A lysine juts from a strand of the target, a predicted thioesterase from Desemzia, and the starting nanobody meets it with an aspartate, a tryptophan and a stretch of backbone. All structures and binding effects here are computed, and none has been measured.

The target, possibly one domain of the protein: MKDYASKLFVVEEKHTAAAMGSGDLAVLATPALVAMVENTAKESIQNLVNPGQTTVGIEIQMNHSAATALGKKVLCKVKLVQQEKRVLVFQFKAMVEDQLIASGIHKRAIVETEKFMSE

The starting nanobody: QVQLQESGGGLVQAGGSLRLSCAASGSIDSDTGMGWYRQAPGKQRELVAVISGGNTDYADSVKGRFTISRDNAKNTVYLQMDSLRPEDTAVYYCNADGFDPDWTDYWGQGTQVTVSS

Structure prediction before any mutation:
């Protein structure tokens, strides 16, 4: 991947704040959107990690600026902007149709899978 | 179409300060990612600081010394650089992330920062 990757998600009932318990309304929950962004970032660099390695999310800073109804499609776009040692830094944005619904910064760390799980 | 113009570079003694500005012309959403990158001779361009959705992050080499900020009313992003070191010498570039389906990166022409010992 050079600079950008994107992935499209459909908002299902399981992604709503009501279903997740993070709010009362059947709109896209912030934690579900966080998961969509994390998945997009993780997959965007999967072919860059060595066998026996993966990445784990260590930080996300998200401004979730618009509500999204059940059934809408969310386009998550990530840009890898820096790698410092084993830390990968992403900018991200999420859009529904032509509206920006979220943006921010996400960090992931490259880890050795077996060592990480044995701790 | 977005055009970016950097200013504020120059020659400064180690330990000194500079403030870089990047003025954007054209339509930029306040939540669009913007950042500062730098490139020293013979090196690859590297991220210095990024601001997106009001959130900020910094390269380890500049944390605690540099501060990125944004004035949405002026479509301008700033980089306050304090406690400058000779290794901060580079051309500093402003970057703005494209909002539209092309996802085009916009880059300024760069401003030279030279830190003498």
């Amino acid at each position: 991947m050079k600079d950008y990757a994107s992935k499209l998600f459909v908002v299902e009932e399981k992604h709503t704040a009501a279903a997740m318990g993070s709010g009362d309304l059947a709109v896209l929950a912030t934690p579900a959107l966080v998961a969509m962004v994390e998945n997009t970032a993780k997959e965007s660099i999967q072919n860059l990690v060595n066998p026996g390695q993966t990445t784990v999310g260590i930080e996300i800073q998200m401004n979730h600026s618009a509500a999204t109804a059940l059934g809408k499609k969310v386009l998550c776009k990530v840009k890898l902007v820096q790698q410092e040692k084993r830390v990968l830094v992403f900018q991200f944005k999420a859009m529904v149709e032509d509206q920006l619904i979220a943006s921010g910064i996400h960090k992931r760390a490259i880890v050795e899978t077996e060592k990480f799980m044995s701790e | 179409q977005v055009q970016l113009q950097e200013s504020g570079g120059g020659l400064v003694q180690a330990g000194g300060s500079l403030r870089l500005s990047c003025a954007a012309s054209g339509s930029i959403d306040s939540d669009t990612g913007m950042g500062w990158y730098r490139q020293a001779p013979g090196k690859q361009r590297e991220l210095v600081a990024v601001i997106s959705g009001g959130n900020t992050d910094y390269a380890d080499s500049v944390k605690g010394r540099f501060t990125i900020s944004r004035d949405n009313a002026k479509n301008t992003v700033y980089l306050q650089m304090d406690s400058l070191r000779p290794e901060d010498t580079a051309v500093y570039y402003c970057n703005a992330d494209g909002f539209d389906p092309d996802w085009t990166d916009y880059w300024g022409q760069g401003t030279q920062v030279t830190v003498s010992s």

Numbering runs sequentially along each chain, not by an antibody scheme, and that lysine is the target's Lys93. Every mutation is in the binder, and each trial is compared with its parent, the best design so far.

## Positions 32 and 53

What happens with aspartate in place of Thr32 in CDR1 and asparagine in place of Gly53 in CDR2? The variant scores below the parent. Thr32 has no lasting contact, and Gly53 only grazes the target's Asn63 and Ser103. The variant cannot be placed reliably, so contacts offer no explanation.

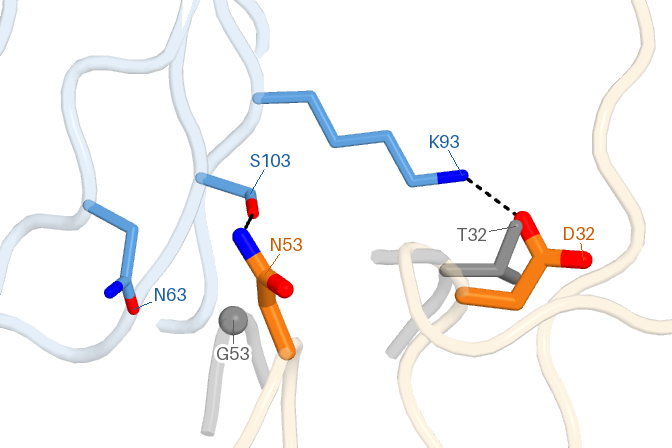
Asp32 and Asn53 with target Asn63, Lys93 and Ser103; old side chains are gray, new ones orange and target residues blue. Each close-up shows one of several predicted models, with close polar atoms joined by dashes; the text goes by what most predictions agree on, which may be fewer bonds.

## Position 98

How does arginine fare in place of Gly98, in CDR3? Binding is predicted to be worse. The glycine's backbone hydrogen-bonds to the target's Lys93, while the variant finds no dependable pose. A long, positive side chain may suit this lysine-rich face poorly.

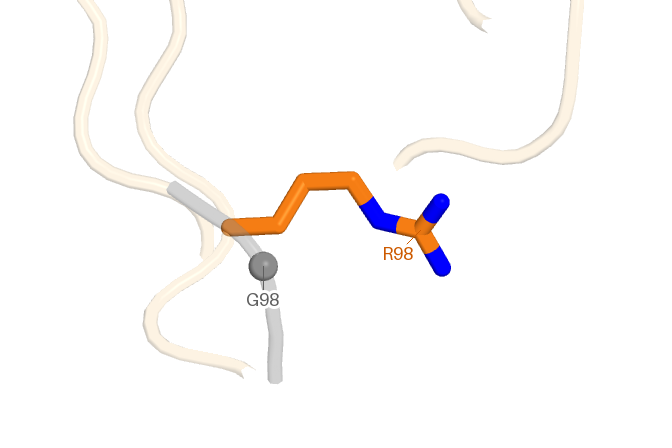
Arginine in place of Gly98, with no target residue near enough to draw.

## Positions 33 and 97

What about arginine in place of Gly33 in CDR1, with histidine in place of Asp97 in CDR3? The pair is computed to be unfavorable. Gly33 brushes the target's Gln91, and Asp97 forms a salt bridge with Lys93. Trading negative charge for positive near a lysine could hurt, but the new pose is too uncertain to tell.

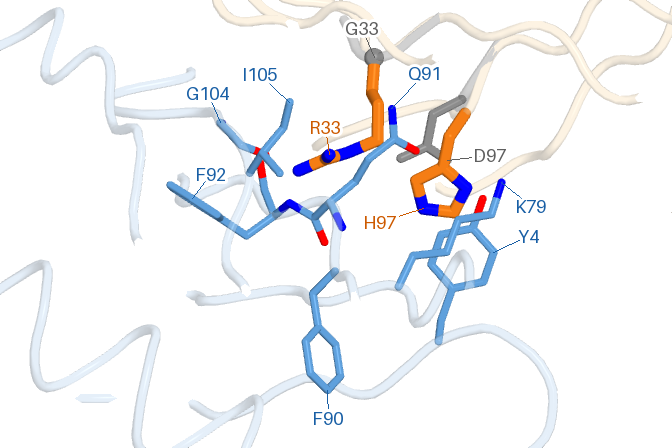
Arg33 and His97, laid onto the parent's pose, with target Lys79, Gln91 and Phe92.

## Positions 32, 52 and 97

What comes of aspartate in place of Thr32, valine in place of Ser52 in CDR2 and asparagine in place of Asp97? This design scores far above the parent and replaces it. Asp32 takes over the salt bridge to the target's Lys93, while Asn97 hydrogen-bonds to Gln91. Where serine touched the target's Gly104 and bonded to its backbone, valine lies against Gln91, Gly104 and Ile105. Broader nonpolar contact plausibly helps, though no mutation can be credited alone.

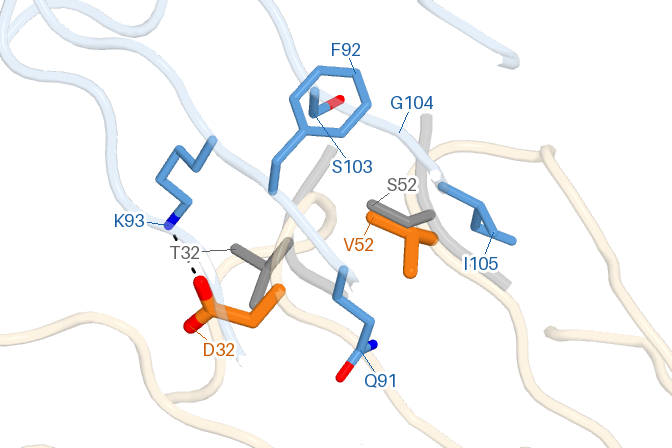
Val52 and Asp32 with target Gln91, Lys93, Gly104 and Ile105.

## Positions 29, 53 and 55

What if we put tyrosine in place of Asp29 in CDR1, leucine in place of Gly53 and glycine in place of Asn55 in CDR2? The result is predicted to bind worse. Tyr29 loses the aspartate's faint contact with the target's Lys93, and Leu53 loses the glycine's backbone bond to Asn63. Gly55 only skims Gln61 and Ile105, where asparagine rested. The whole pose shifts, blurring the cause.

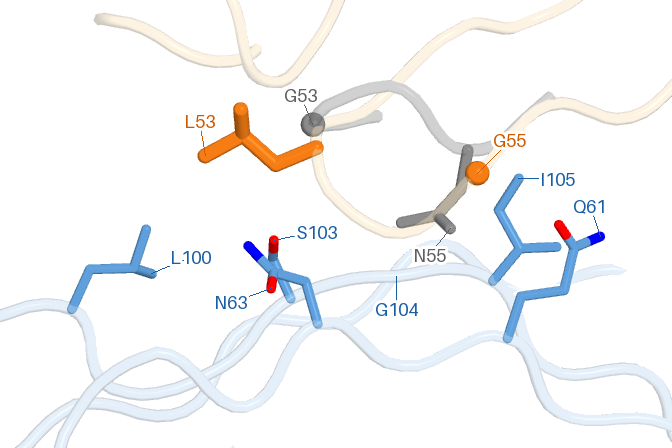
Gly55 and Leu53 with target Gln61, Asn63, Ser103 and Ile105.

## Positions 33, 52 and 105

How do proline in place of Gly33, serine in place of Val52 and, in CDR3, glutamate in place of Asp105 turn out? They score far below the parent. Proline settles against the target's Gln91, and glutamate keeps the salt bridge to Lys79. Serine hydrogen-bonds to Gln91 and Gly104 but gives up Ile105, perhaps a poor exchange.

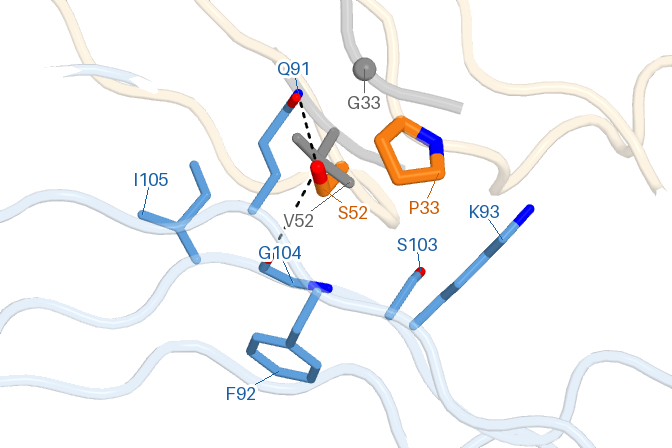
Ser52 and Pro33 with target Gln91, Gly104 and Ile105.

## Positions 33 and 103

Where does asparagine in place of Gly33 lead, with phenylalanine in place of Trp103 in CDR3? Predicted binding is much worse. Asn33 hydrogen-bonds to the target's Gln91, and Phe103 keeps the tryptophan's contacts with Tyr4 and Lys77 while adding Val78, Lys79 and Lys93. The binder's Asp32 loses its salt bridge, but the contacts do not readily explain so large a drop.

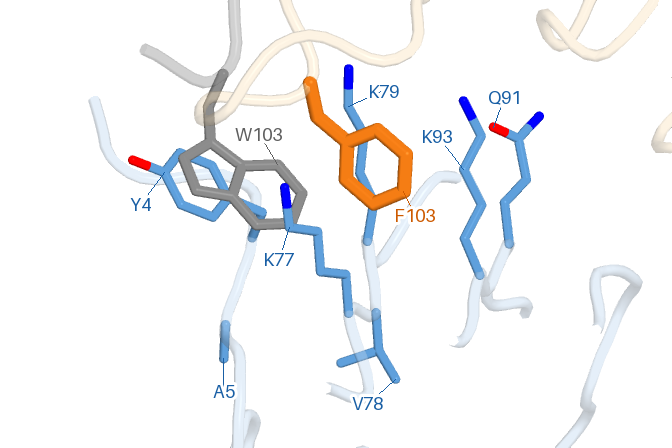
Phenylalanine in place of Trp103, with target Tyr4, Lys77, Val78, Lys79 and Lys93.

## Positions 51, 52 and 97

What follows from valine in place of Ile51 in CDR2, alanine in place of Val52 and glycine in place of Asn97? The set is computed to be strongly unfavorable. Position 51 hardly meets the target either way. Alanine reaches the target's Gly104 but no longer Gln91 or Ile105, and Gly97 loses the hydrogen bond to Gln91. The smaller side chains probably leave this patch underfilled.

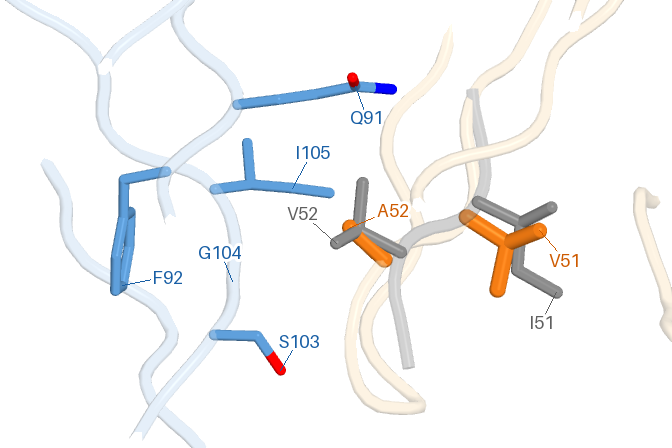
Ala52 and Val51 with target Gln91, Gly104 and Ile105.

## Positions 97, 103 and 105

And glycine in place of Asn97, histidine in place of Trp103 and glycine in place of Asp105? The variant scores about level with the parent, which stays. Gly97 swaps the bond to the target's Gln91 for a backbone bond to Lys79. His103 leaves Tyr4 and Lys77, and Gly105 sheds both the Lys79 salt bridge and a repulsion from Asp3. Losses and gains may cancel. Since Gly97 is tolerated here, Ala52 becomes the likelier culprit in the previous trial.

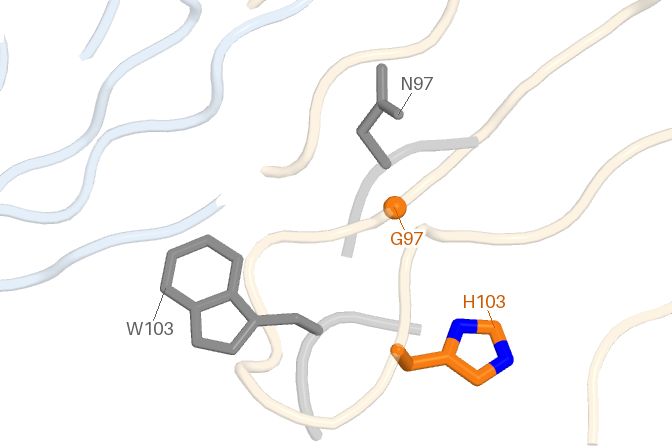
His103 and Gly97, with the old binder laid onto the new pose and no target residue within drawing range.

## Positions 32 and 99

What do serine in place of Asp32 and tyrosine in place of Phe99, in CDR3, bring? This variant is predicted to bind better and becomes the parent. The salt bridge to the target's Lys93 goes, and tyrosine leaves the patch around Lys77, Lys79, Phe92 and Lys93 that phenylalanine covered. The binder's Trp103 now reaches Phe92 and Lys93, so the benefit may be indirect.

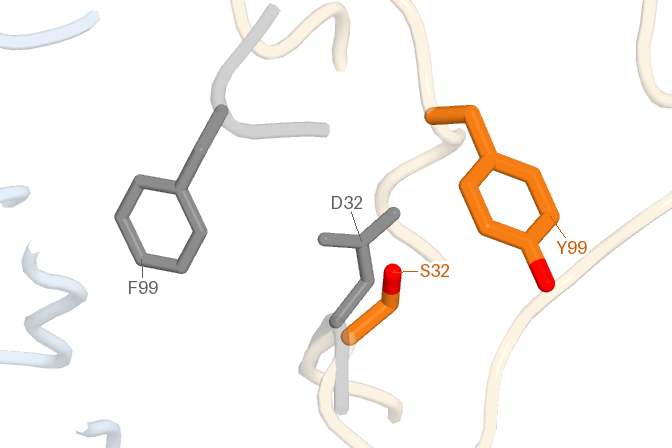
Tyr99 and Ser32, with the old binder laid onto the new pose and no target residue close enough to show.

## Positions 53 and 105

How about asparagine in place of Gly53 and asparagine in place of Asp105? The pair is computed to be favorable and is carried forward. Asn53 exchanges a backbone bond to the target's Asn63 for a hydrogen bond to Ser103. Asp105 paired with Lys79 but sat near the like-charged Asp3; the neutral amide hydrogen-bonds to both, which may suit such mixed surroundings. Asn53 also appeared in the first trial, so context seems to matter.

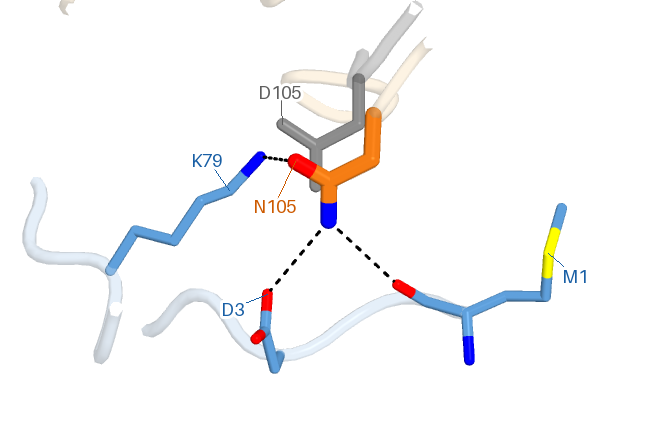
Asparagine in place of Asp105, with target Met1, Asp3 and Lys79.

## Positions 52 and 57

What is the effect of threonine in place of Val52 and tyrosine in place of Asp57, both in CDR2? The design falls far below the parent. Threonine resembles valine in shape but is polar, and it loses the target's Ile105 and only grazes Gly104. Tyr57 lies against Val89, Ile105 and Lys107, escaping repulsion from Glu59 but forfeiting the Lys107 salt bridge. Either loss could be responsible.

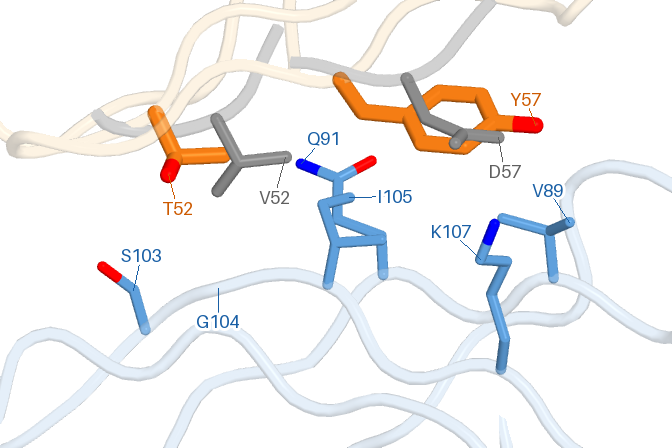
Tyr57 and Thr52 with target Val89, Gly104, Ile105 and Lys107.

## Position 98

What does arginine in place of Gly98 do in this parent? It is predicted to bind far worse. Neither residue holds a contact, yet the binder's Asp29 loses a salt bridge to the target's Lys93, which Asp31 picks up, and Gly33 and Asn97 lose hydrogen bonds. Both arginine trials suggest that the loop needs glycine's small size or flexibility.

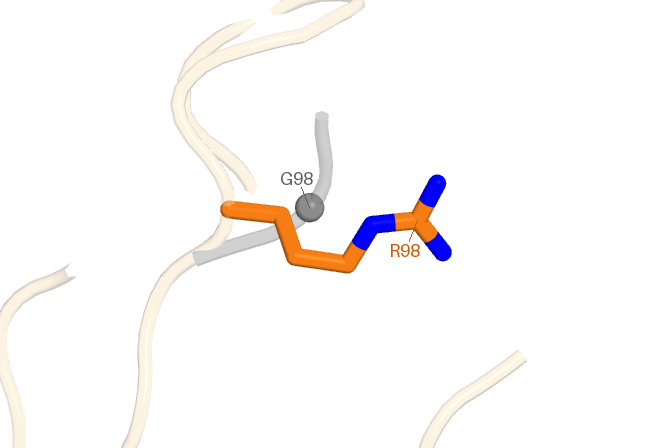
Arginine in place of Gly98, with no target residue in drawing range.

## Position 99

Does phenylalanine in place of Tyr99 matter? Predicted binding is essentially unchanged, and tyrosine stays. Neither ring holds on to the target, and the binder's Asn97 loses its bond to the target's Lys79 at little apparent cost.

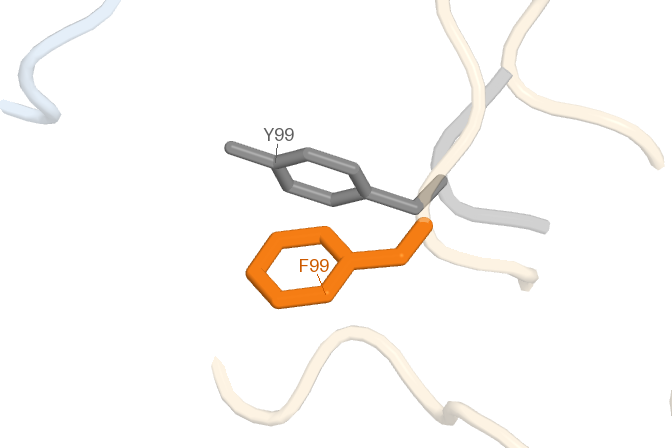
Phenylalanine in place of Tyr99, with no target residue near enough to appear.

## Position 50

What about leucine in place of Val50, in CDR2? It scores above the parent and is kept. Valine scarcely reaches the target's Ile105, while the longer leucine rests against it. This mutation stands alone, so better nonpolar packing is a reasonable inference.

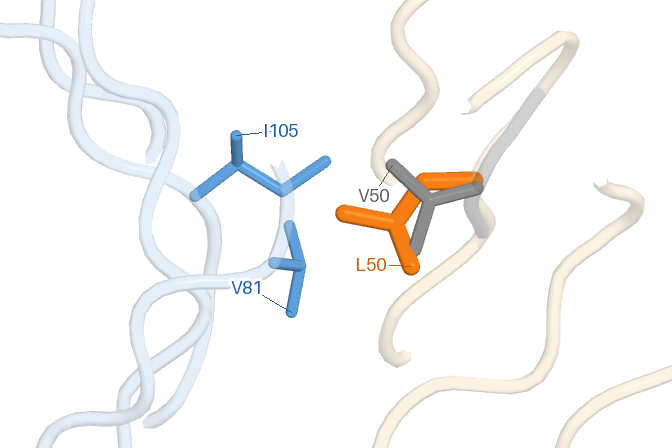
Leucine in place of Val50, with target Val81 and Ile105.

## Positions 32 and 99

How do aspartate in place of Ser32 and phenylalanine in place of Tyr99 fare together? They are computed to be unfavorable. Asp32 turns a light touch on the target's Lys93 into a salt bridge, and Phe99 returns to the patch around Lys79 and Phe92. However, the binder's Asp29 loses Lys93, and its Asn97 and Trp103 lose Gln91. Phenylalanine alone was neutral in an earlier parent, so suspicion falls on Asp32 or the combination.

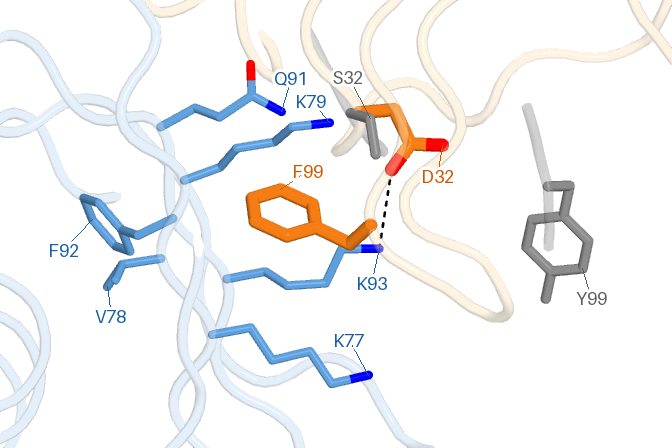
Phe99 and Asp32, with the old binder laid onto the new pose, beside target Lys77, Lys79, Phe92 and Lys93.

## What the target wants

The best design overall carries Ser32, Leu50, Val52, Asn53, Asn97, Tyr99 and Asn105. It scores far above the start, and its interface is predicted with confidence.

Its sequence: QVQLQESGGGLVQAGGSLRLSCAASGSIDSDSGMGWYRQAPGKQRELVALIVNGNTDYADSVKGRFTISRDNAKNTVYLQMDSLRPEDTAVYYCNANGYDPDWTNYWGQGTQVTVSS

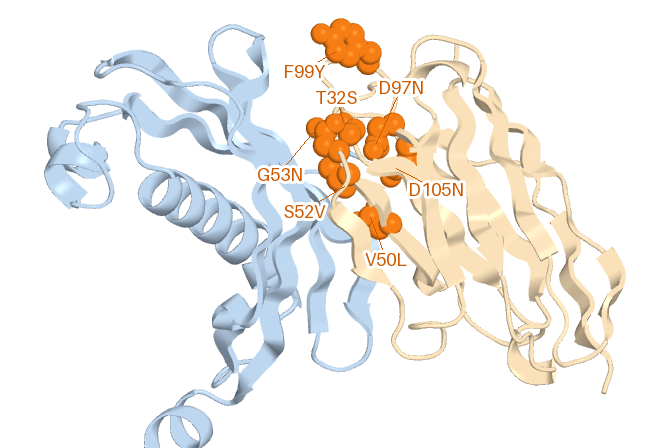
The final complex, with the target pale blue, the binder pale orange and side chains that differ from the start as orange spheres.

The predictions favor nonpolar side chains at binder positions 50 and 52, covering the target's Ile105 and Gly104. They favor neutral amides at 53, 97 and 105, facing the target's Ser103, Gln91 and the Asp3–Lys79 pair, though these arrived alongside other mutations. The binder's Asp29 and Asp57 pair with the target's Lys93 and Lys107, and its Trp103 spans the surface from Tyr4 to Lys93, although one variant without it holds level. The framework contributes Tyr37 and Leu47, bonded to the target's Val81 and Gln82.

The clearest thing to avoid is arginine at 98. Every variant that replaces Gly33, or puts a smaller or polar residue in place of Val52, also scores lower, though always with other mutations present. An added salt bridge or aromatic contact does not by itself promise better predicted binding, since it may displace contacts already there.